The starting design was an 83-residue minibinder against a DNA-binding MarR family transcriptional regulator from Arthrobacter.

Target: MERPIGFWLALVDRLITDQFNAAMEEHGVTRRQWQLLNVLAETPATTTQLAEAFPDAVIEPSTGGAVAGESPPEETTGEDIAELTESRWISLDDGSYSLTDLGRSSVLKLTEIVERNRDLIAEGISPAEYEATLDVLRRMASNLGWDDTEQ

Starting design: GRLYRILAPLLERRRRLWGVAYERHKVWRKAARHFKTRKLTGRATPEDEARVERAKAVYQRYVRIVAKVNEEIAAAREAIARQ

Here is the predicted structure of the unmutated complex.
Amino acid sequence: MERPIGFWLALVDRLITDQFNAAMEEHGVTRRQWQLLNVLAETPATTTQLAEAFPDAVIEPSTGGAVAGESPPEETTGEDIAELTESRWISLDDGSYSLTDLGRSSVLKLTEIVERNRDLIAEGISPAEYEATLDVLRRMASNLGWDDTEQ
Amino acid sequence: GRLYRILAPLLERRRRLWGVAYERHKVWRKAARHFKTRKLTGRATPEDEARVERAKAVYQRYVRIVAKVNEEIAAAREAIARQ
Repeated sequence: MERPIGFWLALVDRLITDQFNAAMEEHGVTRRQWQLLNVLAETPATTTQLAEAFPDAVIEPSTGGAVAGESPPEETTGEDIAELTESRWISLDDGSYSLTDLGRSSVLKLTEIVERNRDLIAEGISPAEYEATLDVLRRMASNLGWDDTEQ
Repeated sequence: GRLYRILAPLLERRRRLWGVAYERHKVWRKAARHFKTRKLTGRATPEDEARVERAKAVYQRYVRIVAKVNEEIAAAREAIARQ
């Protein structure tokens, strides 16, 4: 019996997630820290603005080894800022955090890696096939009750 | 009961080990950021890379220890559930 669509969706999602997490781990960045860095790449932000964008959350098992705990340590925006400041990727100036030159260069390198990984996912798949796949997936989501306007 | 007396020390041990693992993960992340930024400027050394590998290994050791404690906790909870 051929594998059903649910098998393939779960497998591809896990593989994409694993590839992204491996890239982040290799560069010493959590998923939350990556998102925070991307916000700062657009504009400086105060601690309050960052905390509102990234409410405190349970730490995700992004490293593959963190699955073991039922009550993992909670990752906070304050801790994210402290780690990135310690490494001099971000700095505080006049009440707002911004990327340093080092931080900007590091984010650009990580972005390059993320984009290359996305290209690898589509290797051997034409742009037409890829767009058709996205359309099919959107239509499946709609059939299952997802409504883009409810976001 | 006797089984609850076994479970509570395991939960406390896991909590402490999780804290250690979390702190060691931060050490590994910092070493990785340091290595990669020095690589961008051509300044990375074999020692920079070695620090990353050592920090990773330490973190992974604690993750494995936590995994073993989780197995003991699961066994204790199953035994309590049959009580």

Every structure here, and every gain, loss or tie, was computed rather than measured.

The binder lay against the target mainly through helix 1. Its W18 and Y22 rested on a long target loop carrying I59, P72 and P73, while its R14, together with R77 from helix 2, formed salt bridges with E70 in that loop. Further along, binder K26, R29, K30 and R33 faced an acidic patch made by target E79, E83 and E86. Toward the end of the helix, binder K36 met target E26 and H27, and binder T37 and L40 reached the target helix bearing L102, S105 and K109.

## Design 1: G19N, K36F

In helix 1, G19 had no lasting target contact, while K36 lay against target H27 and formed a salt bridge with E26. The double mutant ranked higher and became the working design. F36 gave up the salt bridge and settled among target H27, W89, S106, K109 and L110, whereas N19 found no regular partner. An aromatic ring probably suited this partly hydrophobic pocket, although neither mutation was tested alone.

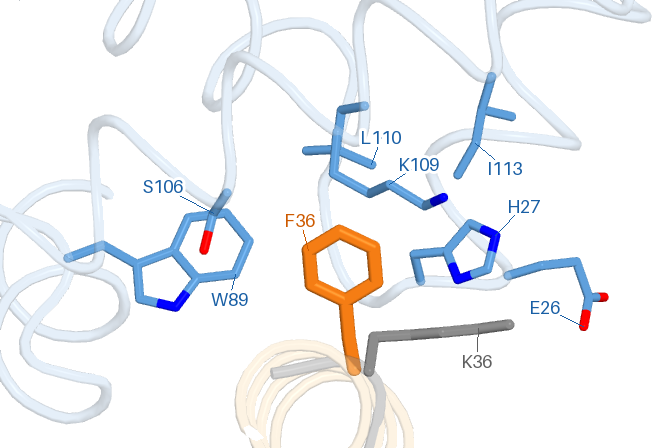
K36F among target E26, H27, W89, S106, K109 and L110, with the old side chain gray, the new one orange and the target's residues blue. The close-ups each come from a single predicted structure, whose polar contacts are dashed; the discussion ignores those that don't recur across predictions.

## Design 2: A32S, L40E

Binder A32 touched target H27, and binder L40 leaned on target S105, S106 and K109. This design ranked lower and was dropped. S32 still touched H27, while E40 replaced the leucine's packing with hydrogen bonds to target S105 and S106. Those bonds may not have repaid the cost of partly burying polar groups, but either mutation could have been responsible.

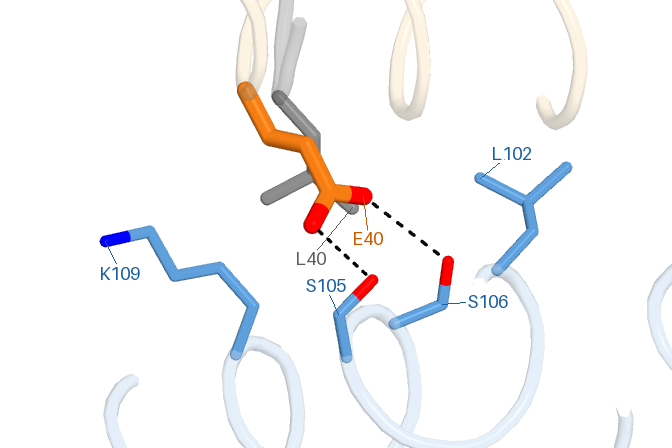
L40E beside target L102, S105, S106 and K109.

## Design 3: W18T, R33H

In the working design, W18 rested on target E70 and S71. Binder R33 touched target W89, hydrogen-bonded to S87 and the G28 backbone, and paired with E83. The ranking hardly moved, and neither mutation was kept. T18 lost the loop contacts, while H33 retained the arginine's interactions except for the salt bridge. The binder shifted, and a new salt bridge from its R29 to target E75 may have offset the losses.

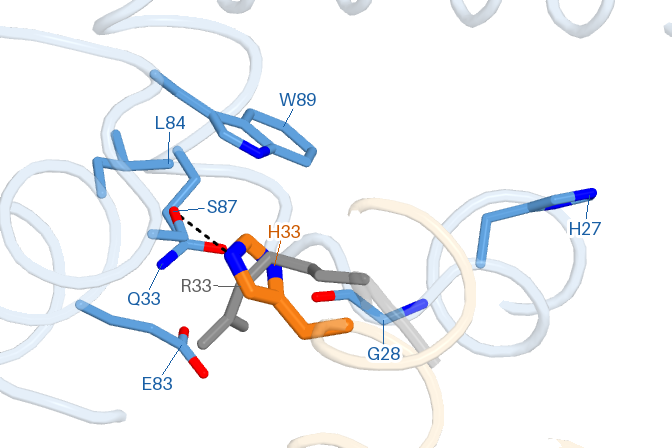
R33H near target G28, E83, S87 and W89.

## Design 4: K26R, T37A

Binder K26 paired with target E79, and binder T37 touched target L102. The result ranked level with the working design, which stayed in place. R26 bridged both target E79 and E83, and A37 still reached L102. Both mutations apparently preserved what mattered, with no evident benefit from the extra salt bridge.

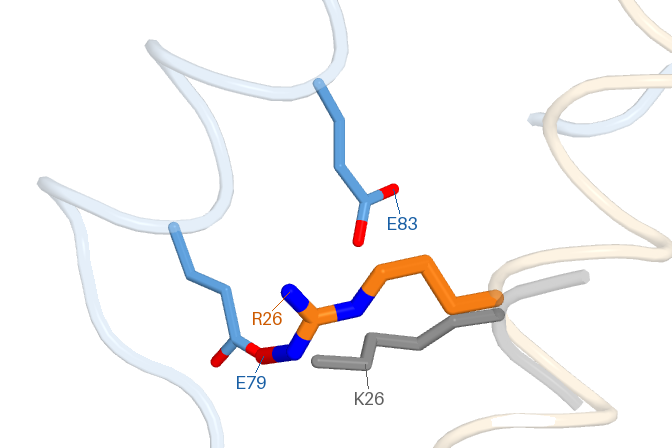
K26R facing target E79 and E83.

## Design 5: R15M

R15, in helix 1, had no persistent contact with the target. With methionine there, the design ranked higher and became the working design, now carrying R15M, G19N and K36F. M15 nestled against V67, E70, S71 and P72 of the target loop, and binder R14 and W18 gained hydrogen bonds to the backbone of target G64 and I59, respectively. A flexible, nonpolar side chain probably gave the loop a surface to settle against.

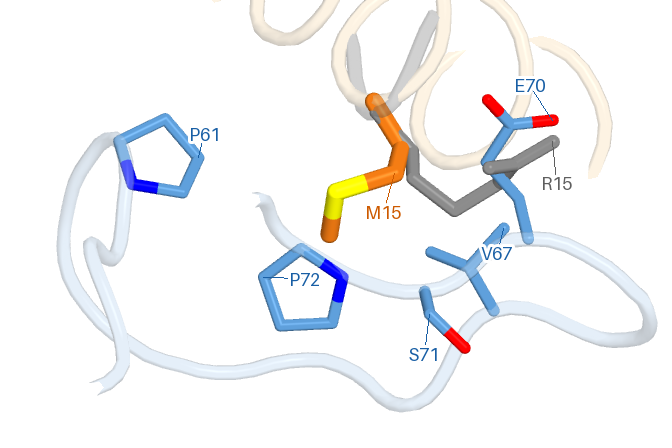
R15M with target P61, V67, E70, S71 and P72, the old binder overlaid on the new pose.

## Design 6: A76V

Binder A76, in helix 2, had no regular target partner. Valine ranked about the same and was not adopted. It too stayed off the interface, so its added bulk likely had nothing to engage.

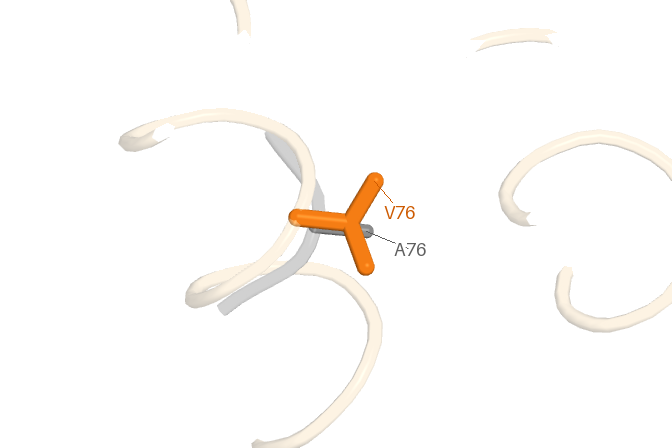
A76V, with no target residue close enough to draw.

## Design 7: I6R

Near the start of helix 1, I6 lay outside the interface. The mutation left the ranking essentially unchanged and was set aside. R6 gained no contact, presumably being too far from the target's glutamates to pair with them.

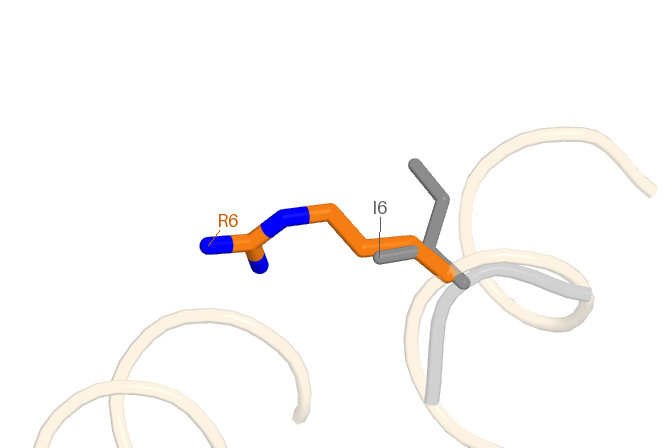
I6R, with no target residue nearby.

## Design 8: E53K

Binder E53, in helix 2, made no sustained contact. Reversing its charge ranked neither higher nor lower, so the working design stood. K53 found no partner, suggesting that positive charge added away from the interface counted for little.

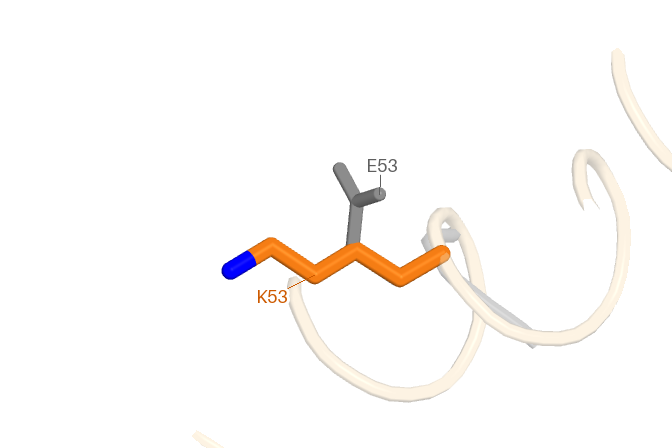
E53K, with no target residue within drawing range.

## Design 9: A32E

The methyl group of binder A32 sat against target H27. Glutamate ranked far lower and was rejected. The binder could no longer be placed reliably, so no new contacts could be read. A larger, charged side chain probably fitted this close approach poorly, and target E25 and E26 may have repelled it.

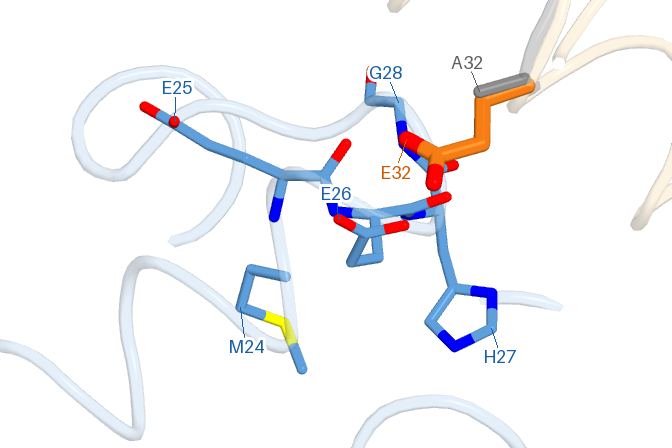
A32E overlaid on the earlier design's pose, near target E25, E26, H27 and G28.

## Design 10: P9S, A76V

Neither P9 in helix 1 nor A76 in helix 2 engaged the target consistently. The pair roughly tied with the working design and was not kept. Both new residues stayed off the interface, and any benefit from removing a helical proline did not show.

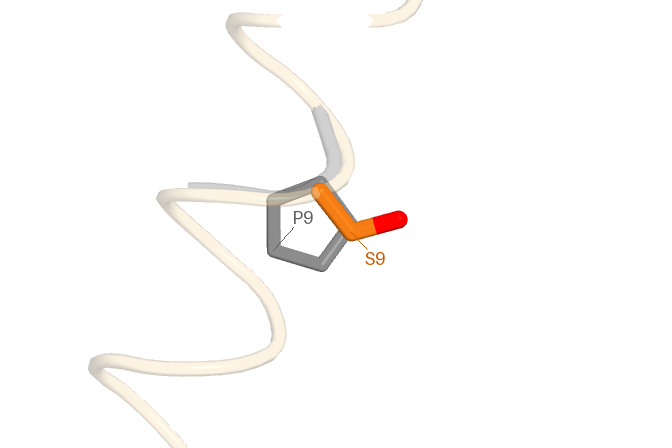
P9S, with no target residue near enough to show.

## Design 11: R16K

Binder R16 lay against E70 in the target loop. Lysine ranked similarly, and arginine was retained. K16 made the same contact, as might be expected of another long, positive side chain.

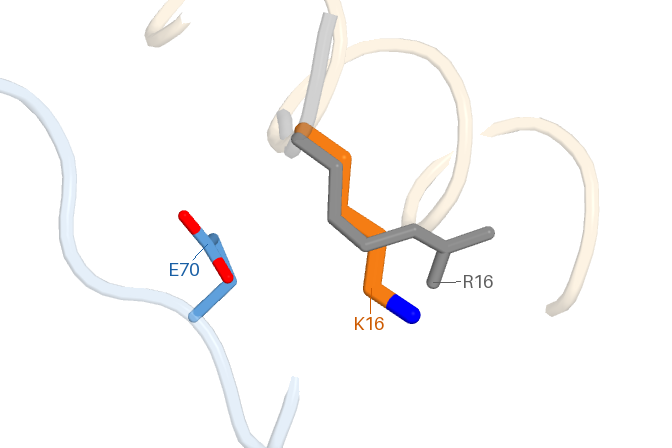
R16K beside target E70.

## Design 12: L11Y

Binder L11 only grazed the target loop from G64 to V67. The ranking held steady with tyrosine, which was not carried forward. Y11 made fuller contact with target G65 and V67, but extra packing on this glycine-rich stretch seemed to add little.

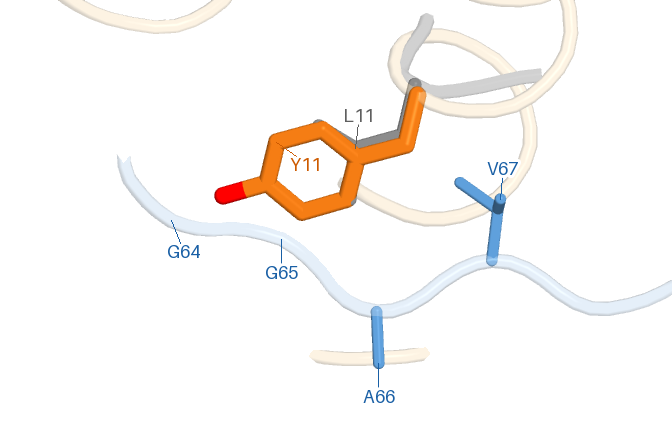
L11Y alongside target G64, G65, A66 and V67.

## Design 13: R14Y, N70I

Binder R14 rested on target P61 and hydrogen-bonded to the backbone of T63 and G64, while binder N70, in helix 2, brushed target S62. Together the mutations ranked lower and were discarded. Y14 turned to target V67 and E70, bonding to the V67 backbone, and I70 only skimmed the loop. Binder M15 lost its contacts with target V67 and E70, and binder W18 its bond to target I59. A disturbed hold on the loop was the likely cause, though the two mutations were not separated.

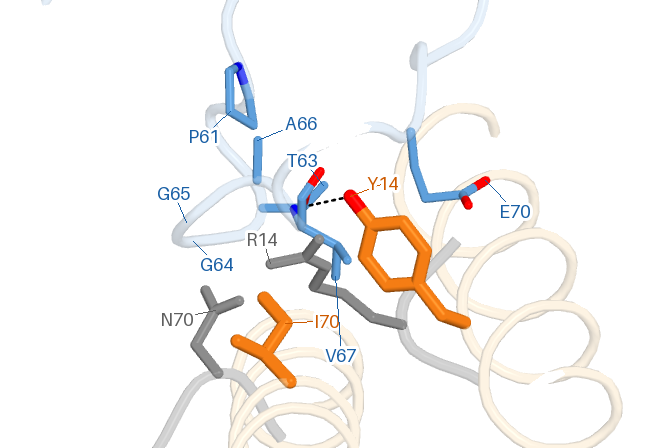
R14Y and N70I near target P61, T63, G64, V67 and E70.

## Design 14: R16H, R77G

Binder R16 touched target E70, and binder R77 bonded to the backbone of target G64. This design ranked on a par with the working design and did not replace it. H16 hydrogen-bonded to E70, G77 lost contact, and binder R14 let go of target P61 and G64. New packing by binder L11 and N19 on the loop may have compensated.

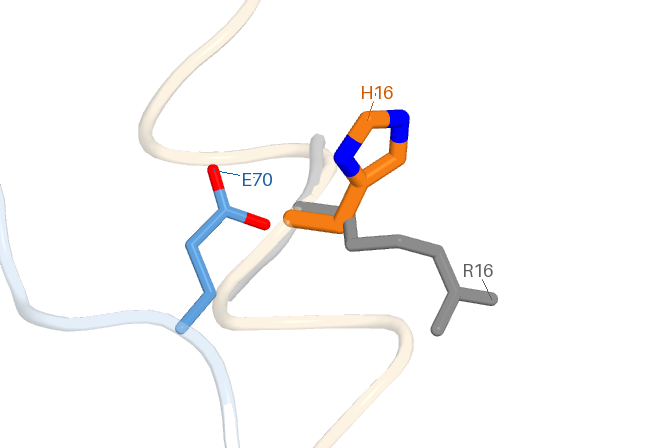
R16H next to target E70.

## Design 15: M15N, R29E

Binder M15 lay against target V67, E70, S71 and P72, while binder R29 touched target G28 and T30 and paired with E83. The design ranked far lower and was abandoned. The binder took a different pose, with N15 unengaged and E29 pairing with target R32 and touching F54 and P55. Repulsion from the acidic patch and lost nonpolar packing on the loop could each have contributed.

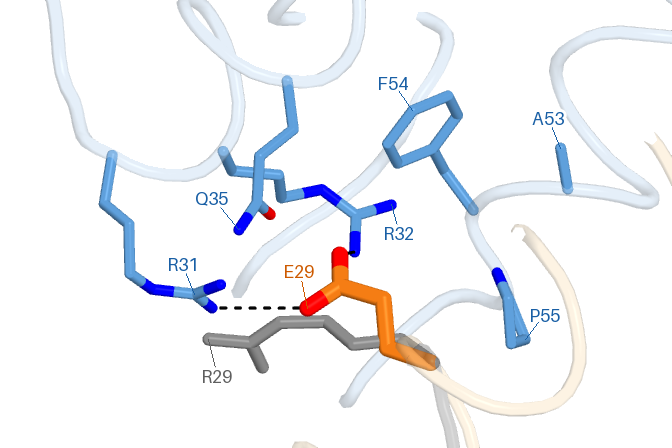
R29E near target R32, F54 and P55, the old binder overlaid on the new pose.

## Design 16: A50Q, E53K

Binder A50 and E53 lay in helix 2, clear of the interface. No real change in rank followed, and neither mutation was retained. Q50 and K53 made no lasting contacts, probably because the target was out of reach.

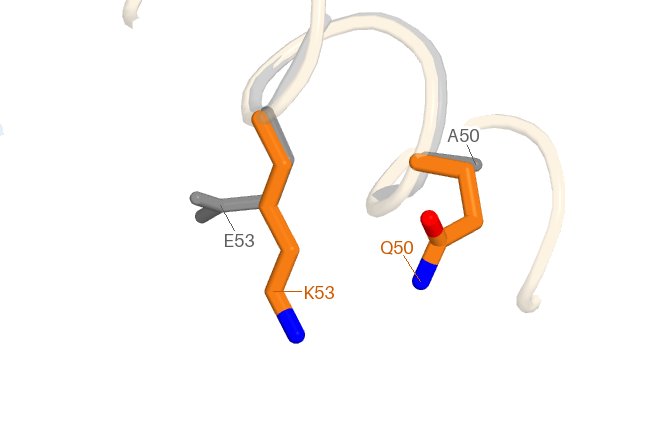
A50Q and E53K, with no target residue close enough to appear.

## Design 17: Y22W, A32W

Binder Y22 sat on target I59 and P73 and hydrogen-bonded to E79 and the E74 backbone, while binder A32 touched target H27. With two tryptophans the design ranked far lower, and the working design was kept. W22 preserved the packing but lost both hydrogen bonds. W32 contacted target H27 and G28 and bonded to the E26 backbone, while binder F36 lost H27. Crowding at position 32, loss of the tyrosine hydroxyl, or both may explain the drop.

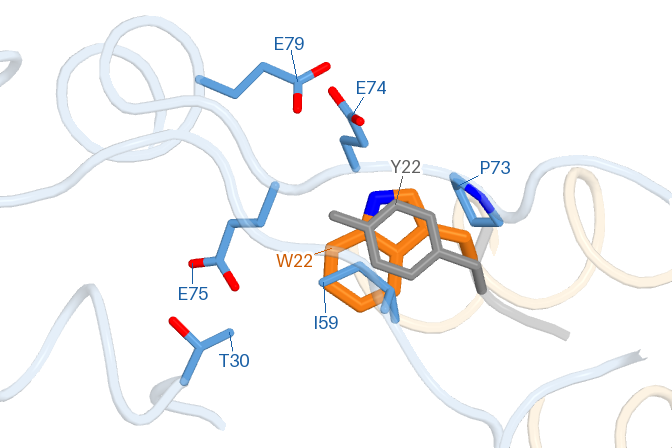
Y22W among target I59, P73, E74 and E79.

## Design 18: L11R, R13F

Binder L11 lightly touched target G64 through V67, and binder R13 had no regular partner. The pair ranked about even and was passed over. R11 merely brushed target V67, and F13 stayed unengaged, consistent with both being peripheral. Binder R14 lost its contacts with target P61 and G64 at no apparent cost.

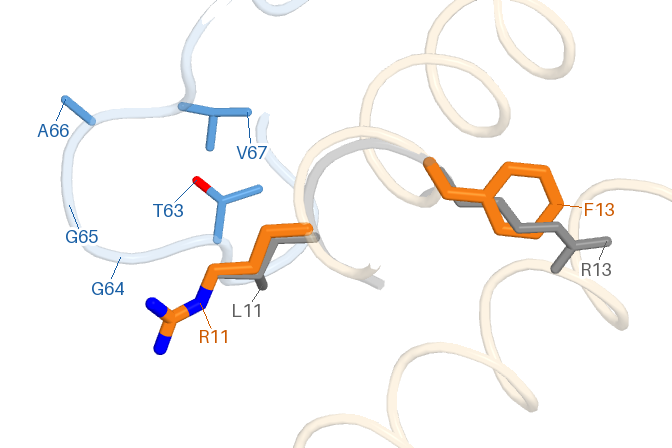
L11R and R13F near target T63 through V67.

## Design 19: F36D

Binder F36 occupied the pocket lined by target H27, W89, S106, K109 and L110. Aspartate ranked far lower and was not taken up. No dependable pose emerged. A short, charged side chain probably could not replace the ring's packing and would be costly to bury beside target W89 and L110.

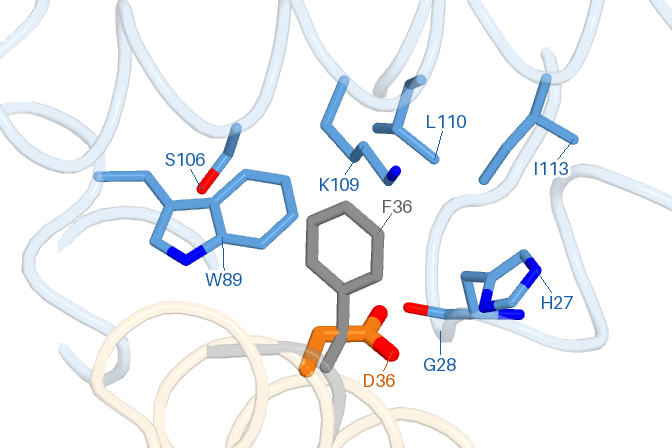
F36D overlaid on the earlier design's pose, among target H27, W89, S106, K109 and L110.

## The final design

Design 5, carrying R15M, G19N and K36F, was the best overall. It ranked far higher than the start, and its interface was predicted with confidence.

Final design: GRLYRILAPLLERRMRLWNVAYERHKVWRKAARHFFTRKLTGRATPEDEARVERAKAVYQRYVRIVAKVNEEIAAAREAIARQ

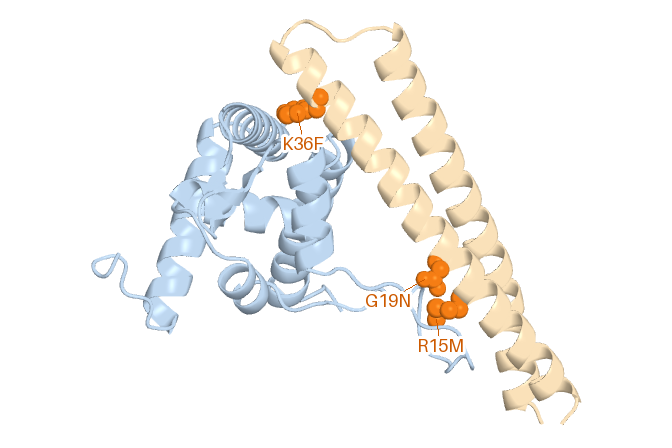
The whole final complex, with the target pale blue, the binder pale orange and the side chains from R15M, G19N and K36F as orange spheres.

## What the target wants from a binder

The predictions favored one long helix with nonpolar anchors on either side of a positive middle. Binder position 36 suited an aromatic ring against target H27, W89 and L110, while position 15 suited methionine against the loop around target V67 and P72. R15M was the only gain traced to a single mutation. Binder N19 ended up hydrogen-bonding to target E70 and the S71 backbone, but its own contribution was never isolated.

Between the anchors, the favored design set K26, R29, K30 and R33 against target E79, E83 and E86, although arginine at 26 and histidine at 33 were tolerated. It also kept a small alanine at 32, a hydrogen-bonding tyrosine at 22, arginine at 14 and leucine at 40. The evidence for positions 14, 22, 29 and 40 came only from paired mutations.

The predictions argued most clearly against acidic residues at binder positions 32 and 36, and less directly against acids at 29 or 40 and bulk at 32. Mutations away from the interface, or extra contacts at its edge, brought no predicted gain in binding.